The binder covers a largely helical, hydrophobic surface on L-2-amino-thiazoline-4-carboxylic acid hydrolase from Thermodesulfobacteriota. The patch takes in the target's N-terminus, the helices that follow it, a nearby loop and part of a later helix.

Target sequence: MLARVYRVLCPQVGPEKALAVIRSAVEGAAEAAGREFAASAAEGPCLAHFATVVDRWREGNALEIEDLRVTERELSFRVTRCAYAELYRSMGLSETLAHTLSCSRDGAFVRGYHPGLRMEREGTIVEGHGSCRFRFLWVPSGD

The starting design, a 72-residue minibinder: QDPFEALEAVLAKAYQKLQSYNFKEYMEINEYFAEPVIELFLRLLEGEDPESPLREAYKEMDEALDEYEENQ

The binder meets this surface mainly with its first two helices. Each new design adds two substitutions to the working design, the best one so far. All structures and binding effects here are computed estimates that only experiments could confirm.

## Design 1: Leu18 and Glu35

With leucine 18 to tryptophan and glutamate 35 to tryptophan, the binder should bind far less avidly than the starting design. Leu18 grazes the target's Met1, and Glu35 forms a salt bridge with its Arg4. The variant has no reliable bound structure, so crowding by the two large rings is only a guess.

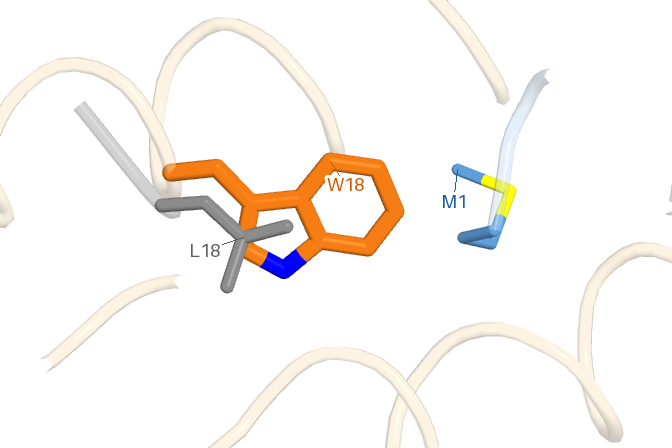
Leucine 18 to tryptophan near Met1, with the old side chain gray, the new one orange and target residues blue. Here and below, any dashes link polar atoms that lie close in one sampled model; the discussion ignores those that don't recur across predictions.

## Design 2: Ala12 and Tyr15

Alanine 12 to isoleucine and tyrosine 15 to leucine flag a large predicted affinity gain. On the first helix, Ile12 extends alanine's contact with the target's Ala25 to Ala29. Leu15 gives up tyrosine's hydrogen bond to the target's Arg105 but adds Met1 and Val26 to its contacts with Leu2 and Ala29. Aliphatic side chains seem to suit this nonpolar stretch, and both join the working design.

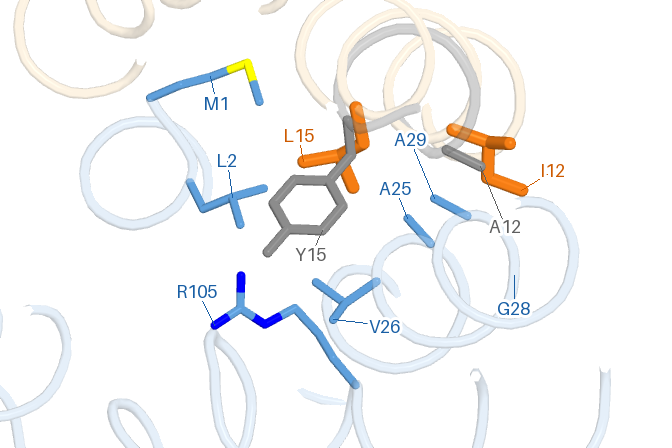
Alanine 12 to isoleucine and tyrosine 15 to leucine, with the target's Met1, Leu2, Ala25, Val26, Ala29 and Arg105.

## Design 3: Leu11 and Leu18

Judged against the working design, leucine 11 to glutamine with leucine 18 to lysine greatly diminishes predicted binding. Leu11 rests on the target's Val5 and Ala25, while Leu18 just reaches Met1. No dependable complex emerges, perhaps because polar groups are costly to bury here.

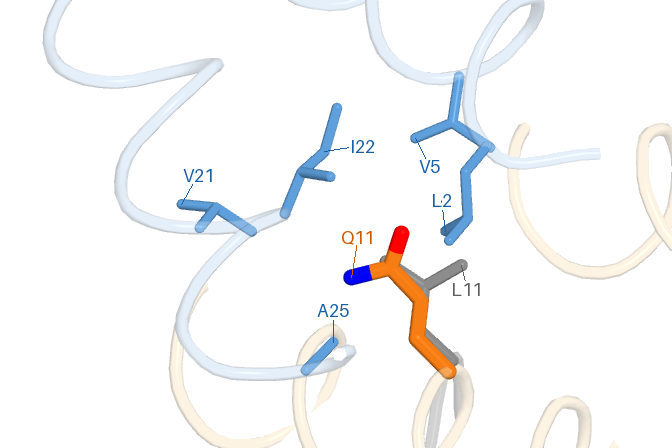
Leucine 11 to glutamine, with the target's Leu2, Val5, Val21, Ile22 and Ala25.

## Design 4: Phe4 and Leu15

Think of phenylalanine 4 to tyrosine with leucine 15 to tryptophan as a major downgrade to modelled binding. Tyr4 only brushes the target's Val13, which phenylalanine packs against. Trp15 keeps the target's Met1, Leu2 and Ala29 but loses Val26, suggesting that its broad ring settles less well than leucine.

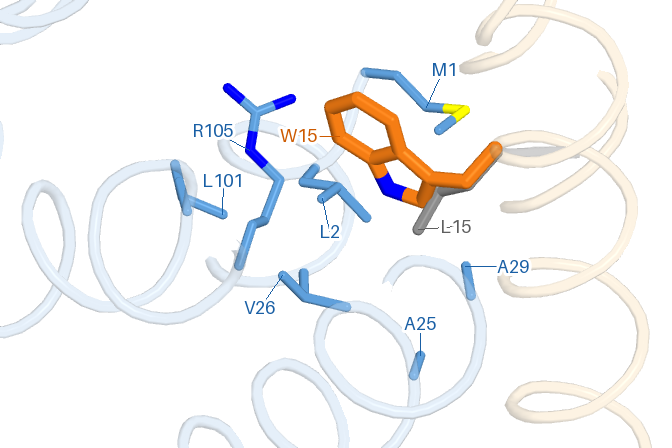
Leucine 15 to tryptophan, with the target's Met1, Leu2, Val26 and Ala29.

## Design 5: Phe4 and Leu45

With phenylalanine 4 to tyrosine and leucine 45 to glutamine, the predicted grip tightens. Tyr4 now lies against the target's Leu9 as well as Val13, and hydrogen bonds to its Gln12. From the second helix, Gln45 replaces leucine's packing against that same glutamine with another hydrogen bond. Satisfying this amide plausibly helps, and both substitutions enter the working design. Tyrosine's success in this pairing also points toward Trp15 as the trouble in design 4.

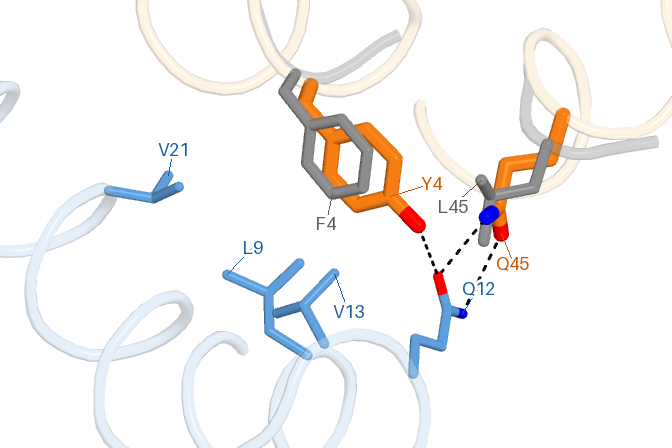
Phenylalanine 4 to tyrosine and leucine 45 to glutamine, with the target's Leu9, Gln12, Val13 and Val21.

## Design 6: Phe41 and Asp66

The binder bearing phenylalanine 41 to leucine and aspartate 66 to alanine is expected to stick far worse than the working design. Leu41 keeps the target's Val8 and Leu9 but no longer reaches Gln12, and the binder's Tyr4 loses its hydrogen bond. Position 66, on the third helix, has no lasting target contact either way, so the smaller side chain at 41 is the likelier cause.

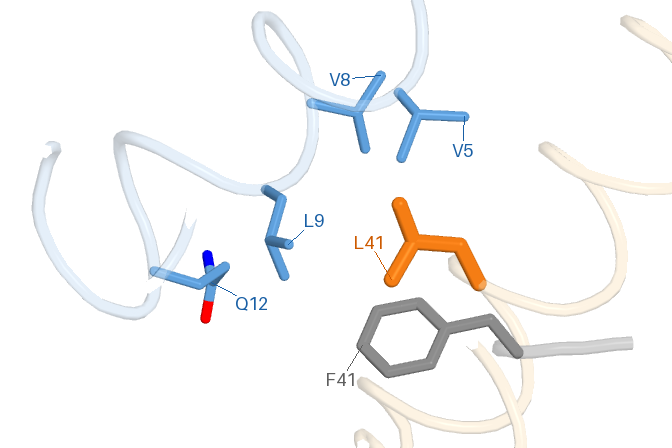
Phenylalanine 41 to leucine, with the target's Val5, Val8, Leu9 and Gln12.

## Design 7: Ile12 and Glu35

With isoleucine 12 to methionine and glutamate 35 to glutamine, the binder should bind about as avidly as the working design. Met12 covers the same target residues as isoleucine: Ala25, Gly28 and Ala29. Glu35 by now only skims the target's Arg4, as does glutamine, so its charge seems dispensable. Neither substitution is kept.

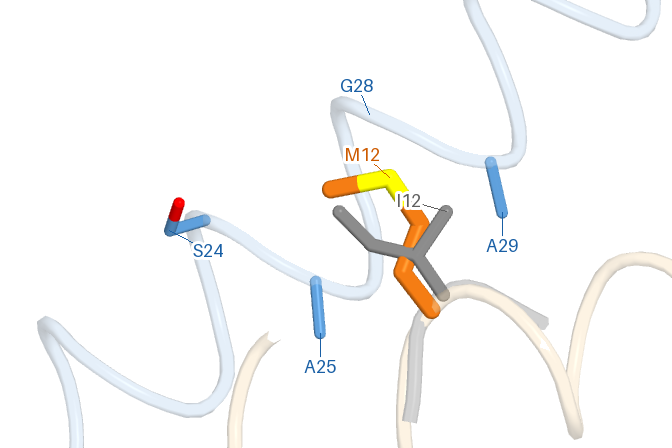
Isoleucine 12 to methionine, with the target's Ser24, Ala25, Gly28 and Ala29.

## Design 8: Tyr4 and Leu15

Tyrosine 4 to asparagine and leucine 15 to isoleucine flag a possible loss of predicted affinity. The short Asn4 touches the target's Val21 but gives up Leu9, Val13 and the hydrogen bond to Gln12. Ile15 trades the target's Met1 for Ala25. Position 4 loses more, though either change could contribute.

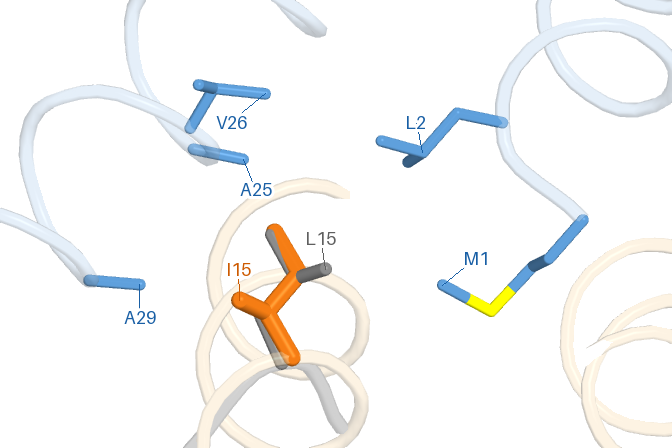
Leucine 15 to isoleucine, with the target's Met1, Leu2, Ala25, Val26 and Ala29.

## Design 9: Leu7 and Phe23

Against the working design, leucine 7 to glutamine with phenylalanine 23 to methionine sharply reduces computed binding. Leu7 sits on the target's Val5 and Leu9, while Phe23, early in the second helix, nestles among its Ala62, Ala83, Tyr84 and Leu87. Two hydrophobic anchors change at once, and the variant cannot be placed with confidence.

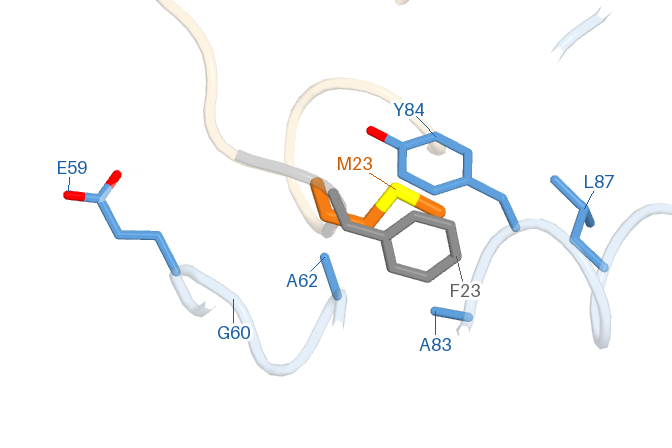
Phenylalanine 23 to methionine, with the target's Ala62, Ala83, Tyr84 and Leu87.

## Design 10: Phe23 and Asn30

Think of phenylalanine 23 to methionine with asparagine 30 to proline as a steep downgrade to predicted binding. Again there is no trustworthy bound structure. Methionine lacks the flat ring of Phe23, while proline cannot reproduce Asn30's hydrogen bond to the backbone of the target's Met1 and may kink the helix. Met23 is a repeat suspect, but is never tested alone.

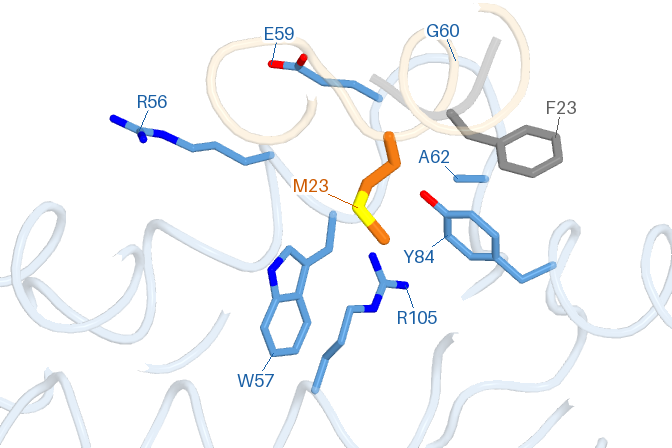
Phenylalanine 23 to methionine, with the target's Glu59, Gly60, Ala62 and Tyr84.

## Design 11: Tyr26 and Glu31

With tyrosine 26 to alanine and glutamate 31 to aspartate, the modelled grip loosens. Ala26 loses tyrosine's faint contact with the target's Leu2. Asp31 keeps the charge but, one carbon shorter, apparently cannot reach the backbone of the target's Met1, to which glutamate hydrogen bonds.

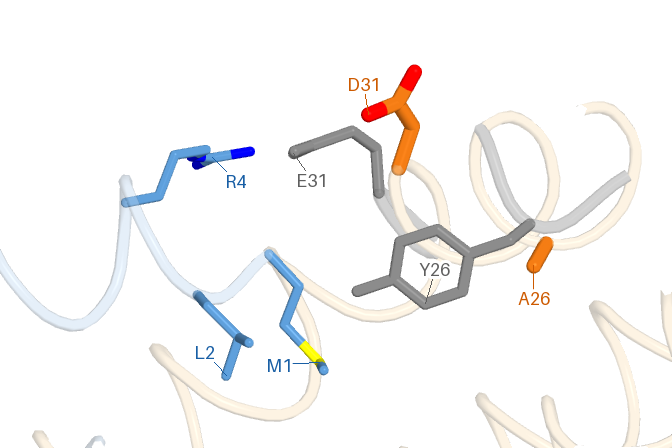
Tyrosine 26 to alanine and glutamate 31 to aspartate, with the target's Met1, Leu2 and Arg4.

## Design 12: Glu31 and Glu35

The binder bearing glutamate 31 to leucine and glutamate 35 to isoleucine is predicted to stick much worse than the working design. Leu31 leans on the target's Arg4 but cannot make the hydrogen bond to Met1, and Ile35 makes no stable contact. Removing both acids may leave the target's positively charged N-terminus and arginine poorly matched.

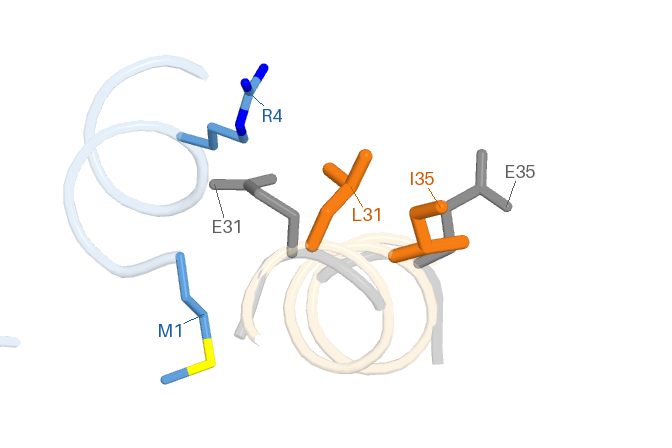
Glutamate 31 to leucine and glutamate 35 to isoleucine, with the target's Met1 and Arg4.

## Design 13: Glu8 and Ala14

With glutamate 8 to threonine and alanine 14 to threonine, the binder should bind far less avidly than the working design. Thr8 still touches the target's Ser24 and Ala25 but lacks glutamate's hydrogen bond to the serine. Thr14, like alanine, contacts the target's Met1. The lost bond may matter, as may two helix-disfavoring threonines in one helix.

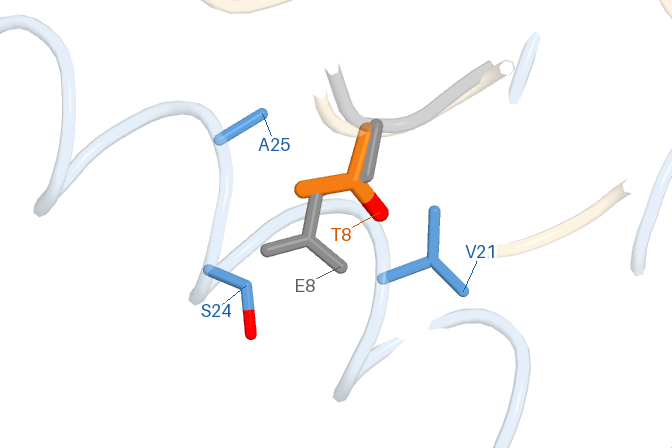
Glutamate 8 to threonine, with the target's Val21, Ser24 and Ala25.

## Design 14: Tyr4 and Ile38

Tyrosine 4 to leucine and isoleucine 38 to arginine flag a large predicted affinity loss. Leu4 keeps the target's Val13 and picks up Lys17 and Val21, but leaves Leu9 and Gln12. Arg38 loses isoleucine's packing against the target's Arg4 and Val8, possibly because the two arginines repel.

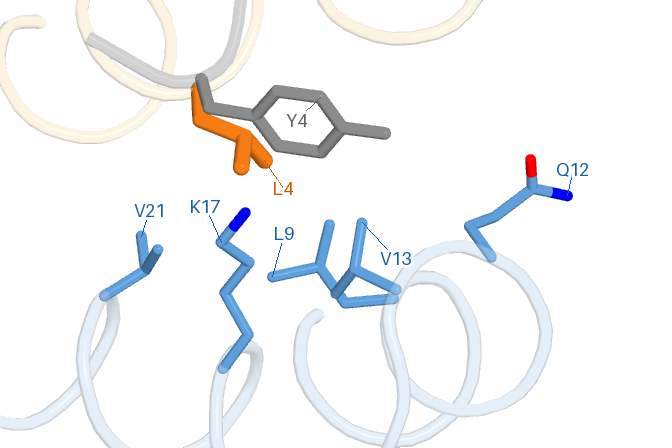
Tyrosine 4 to leucine, with the target's Leu9, Gln12, Val13, Lys17 and Val21.

## Design 15: Lys24 and Phe33

Judged against the working design, lysine 24 to leucine with phenylalanine 33 to methionine greatly weakens predicted binding. Leu24 meets the target's Gly60 as lysine does, while Met33 barely reaches the target's Met1, which phenylalanine packs against. The binder's Leu11 also loses that methionine, and Tyr4 its hydrogen bond, so the ring may support the wider interface.

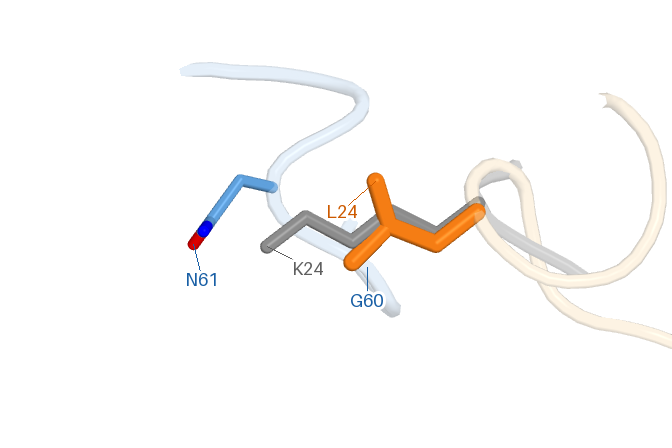
Lysine 24 to leucine, with the target's Gly60 and Asn61.

## Design 16: Leu65 and Asp66

Think of leucine 65 to alanine with aspartate 66 to lysine as a downgrade to computed binding. Neither third-helix position touches the target steadily, before or after, so direct contacts do not explain this. The binder's Tyr4 loses the target's Leu9 and Gln12, perhaps through a shift in the helical bundle.

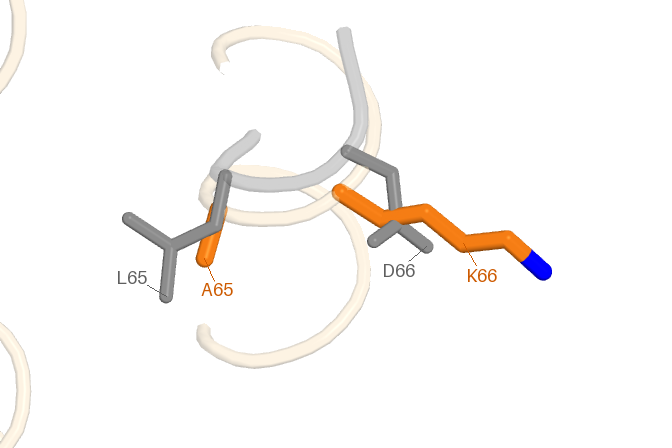
Leucine 65 to alanine and aspartate 66 to lysine, with no target residue near enough to draw.

## Design 17: Glu8 and Leu11

With glutamate 8 to isoleucine and leucine 11 to glutamine, the predicted grip loosens greatly. Ile8 gains the target's Val21 but loses Ala25 and the hydrogen bond to Ser24. Gln11 keeps the target's Ala25 and exchanges Met1 and Val5 for Leu2. As in design 3, an amide among these nonpolar residues looks unfavorable, though it never appears alone.

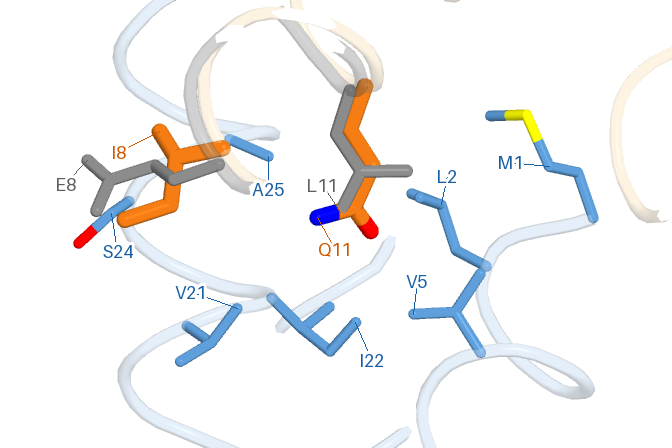
Glutamate 8 to isoleucine and leucine 11 to glutamine, with the target's Met1, Val5, Val21, Ser24 and Ala25.

## What this target wants

Design 5 is the best overall, carrying Tyr4, Ile12, Leu15 and Gln45. Its interface is modelled with confidence, and its predicted binding is far better than the starting design's.

Final sequence: QDPYEALEAVLIKALQKLQSYNFKEYMEINEYFAEPVIELFLRLQEGEDPESPLREAYKEMDEALDEYEENQ

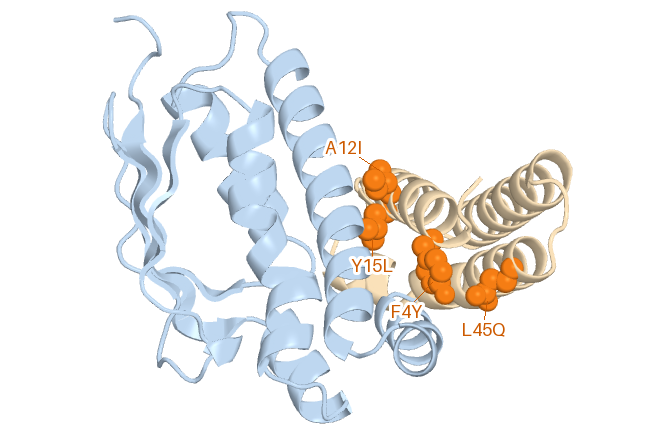
The final complex, with the target pale blue, the binder pale orange and side chains that differ from the start as orange spheres.

Although paired substitutions leave individual credit uncertain, the predictions favor an aliphatic face on the binder's first helix: leucine at 7, 11 and 15, and isoleucine or methionine at 12. On the second helix, they favor phenylalanine at 23, 33 and 41, and isoleucine at 38.

Around that core, they favor polar groups that reach a partner: the binder's Tyr4 and Gln45 for the target's Gln12, Glu8 for its Ser24, and Asn30 and Glu31 for its Met1 backbone. They argue against polar residues in the hydrophobic core, large rings at 15, smaller replacements for the phenylalanines, proline within the second helix and a positive charge facing the target's Arg4.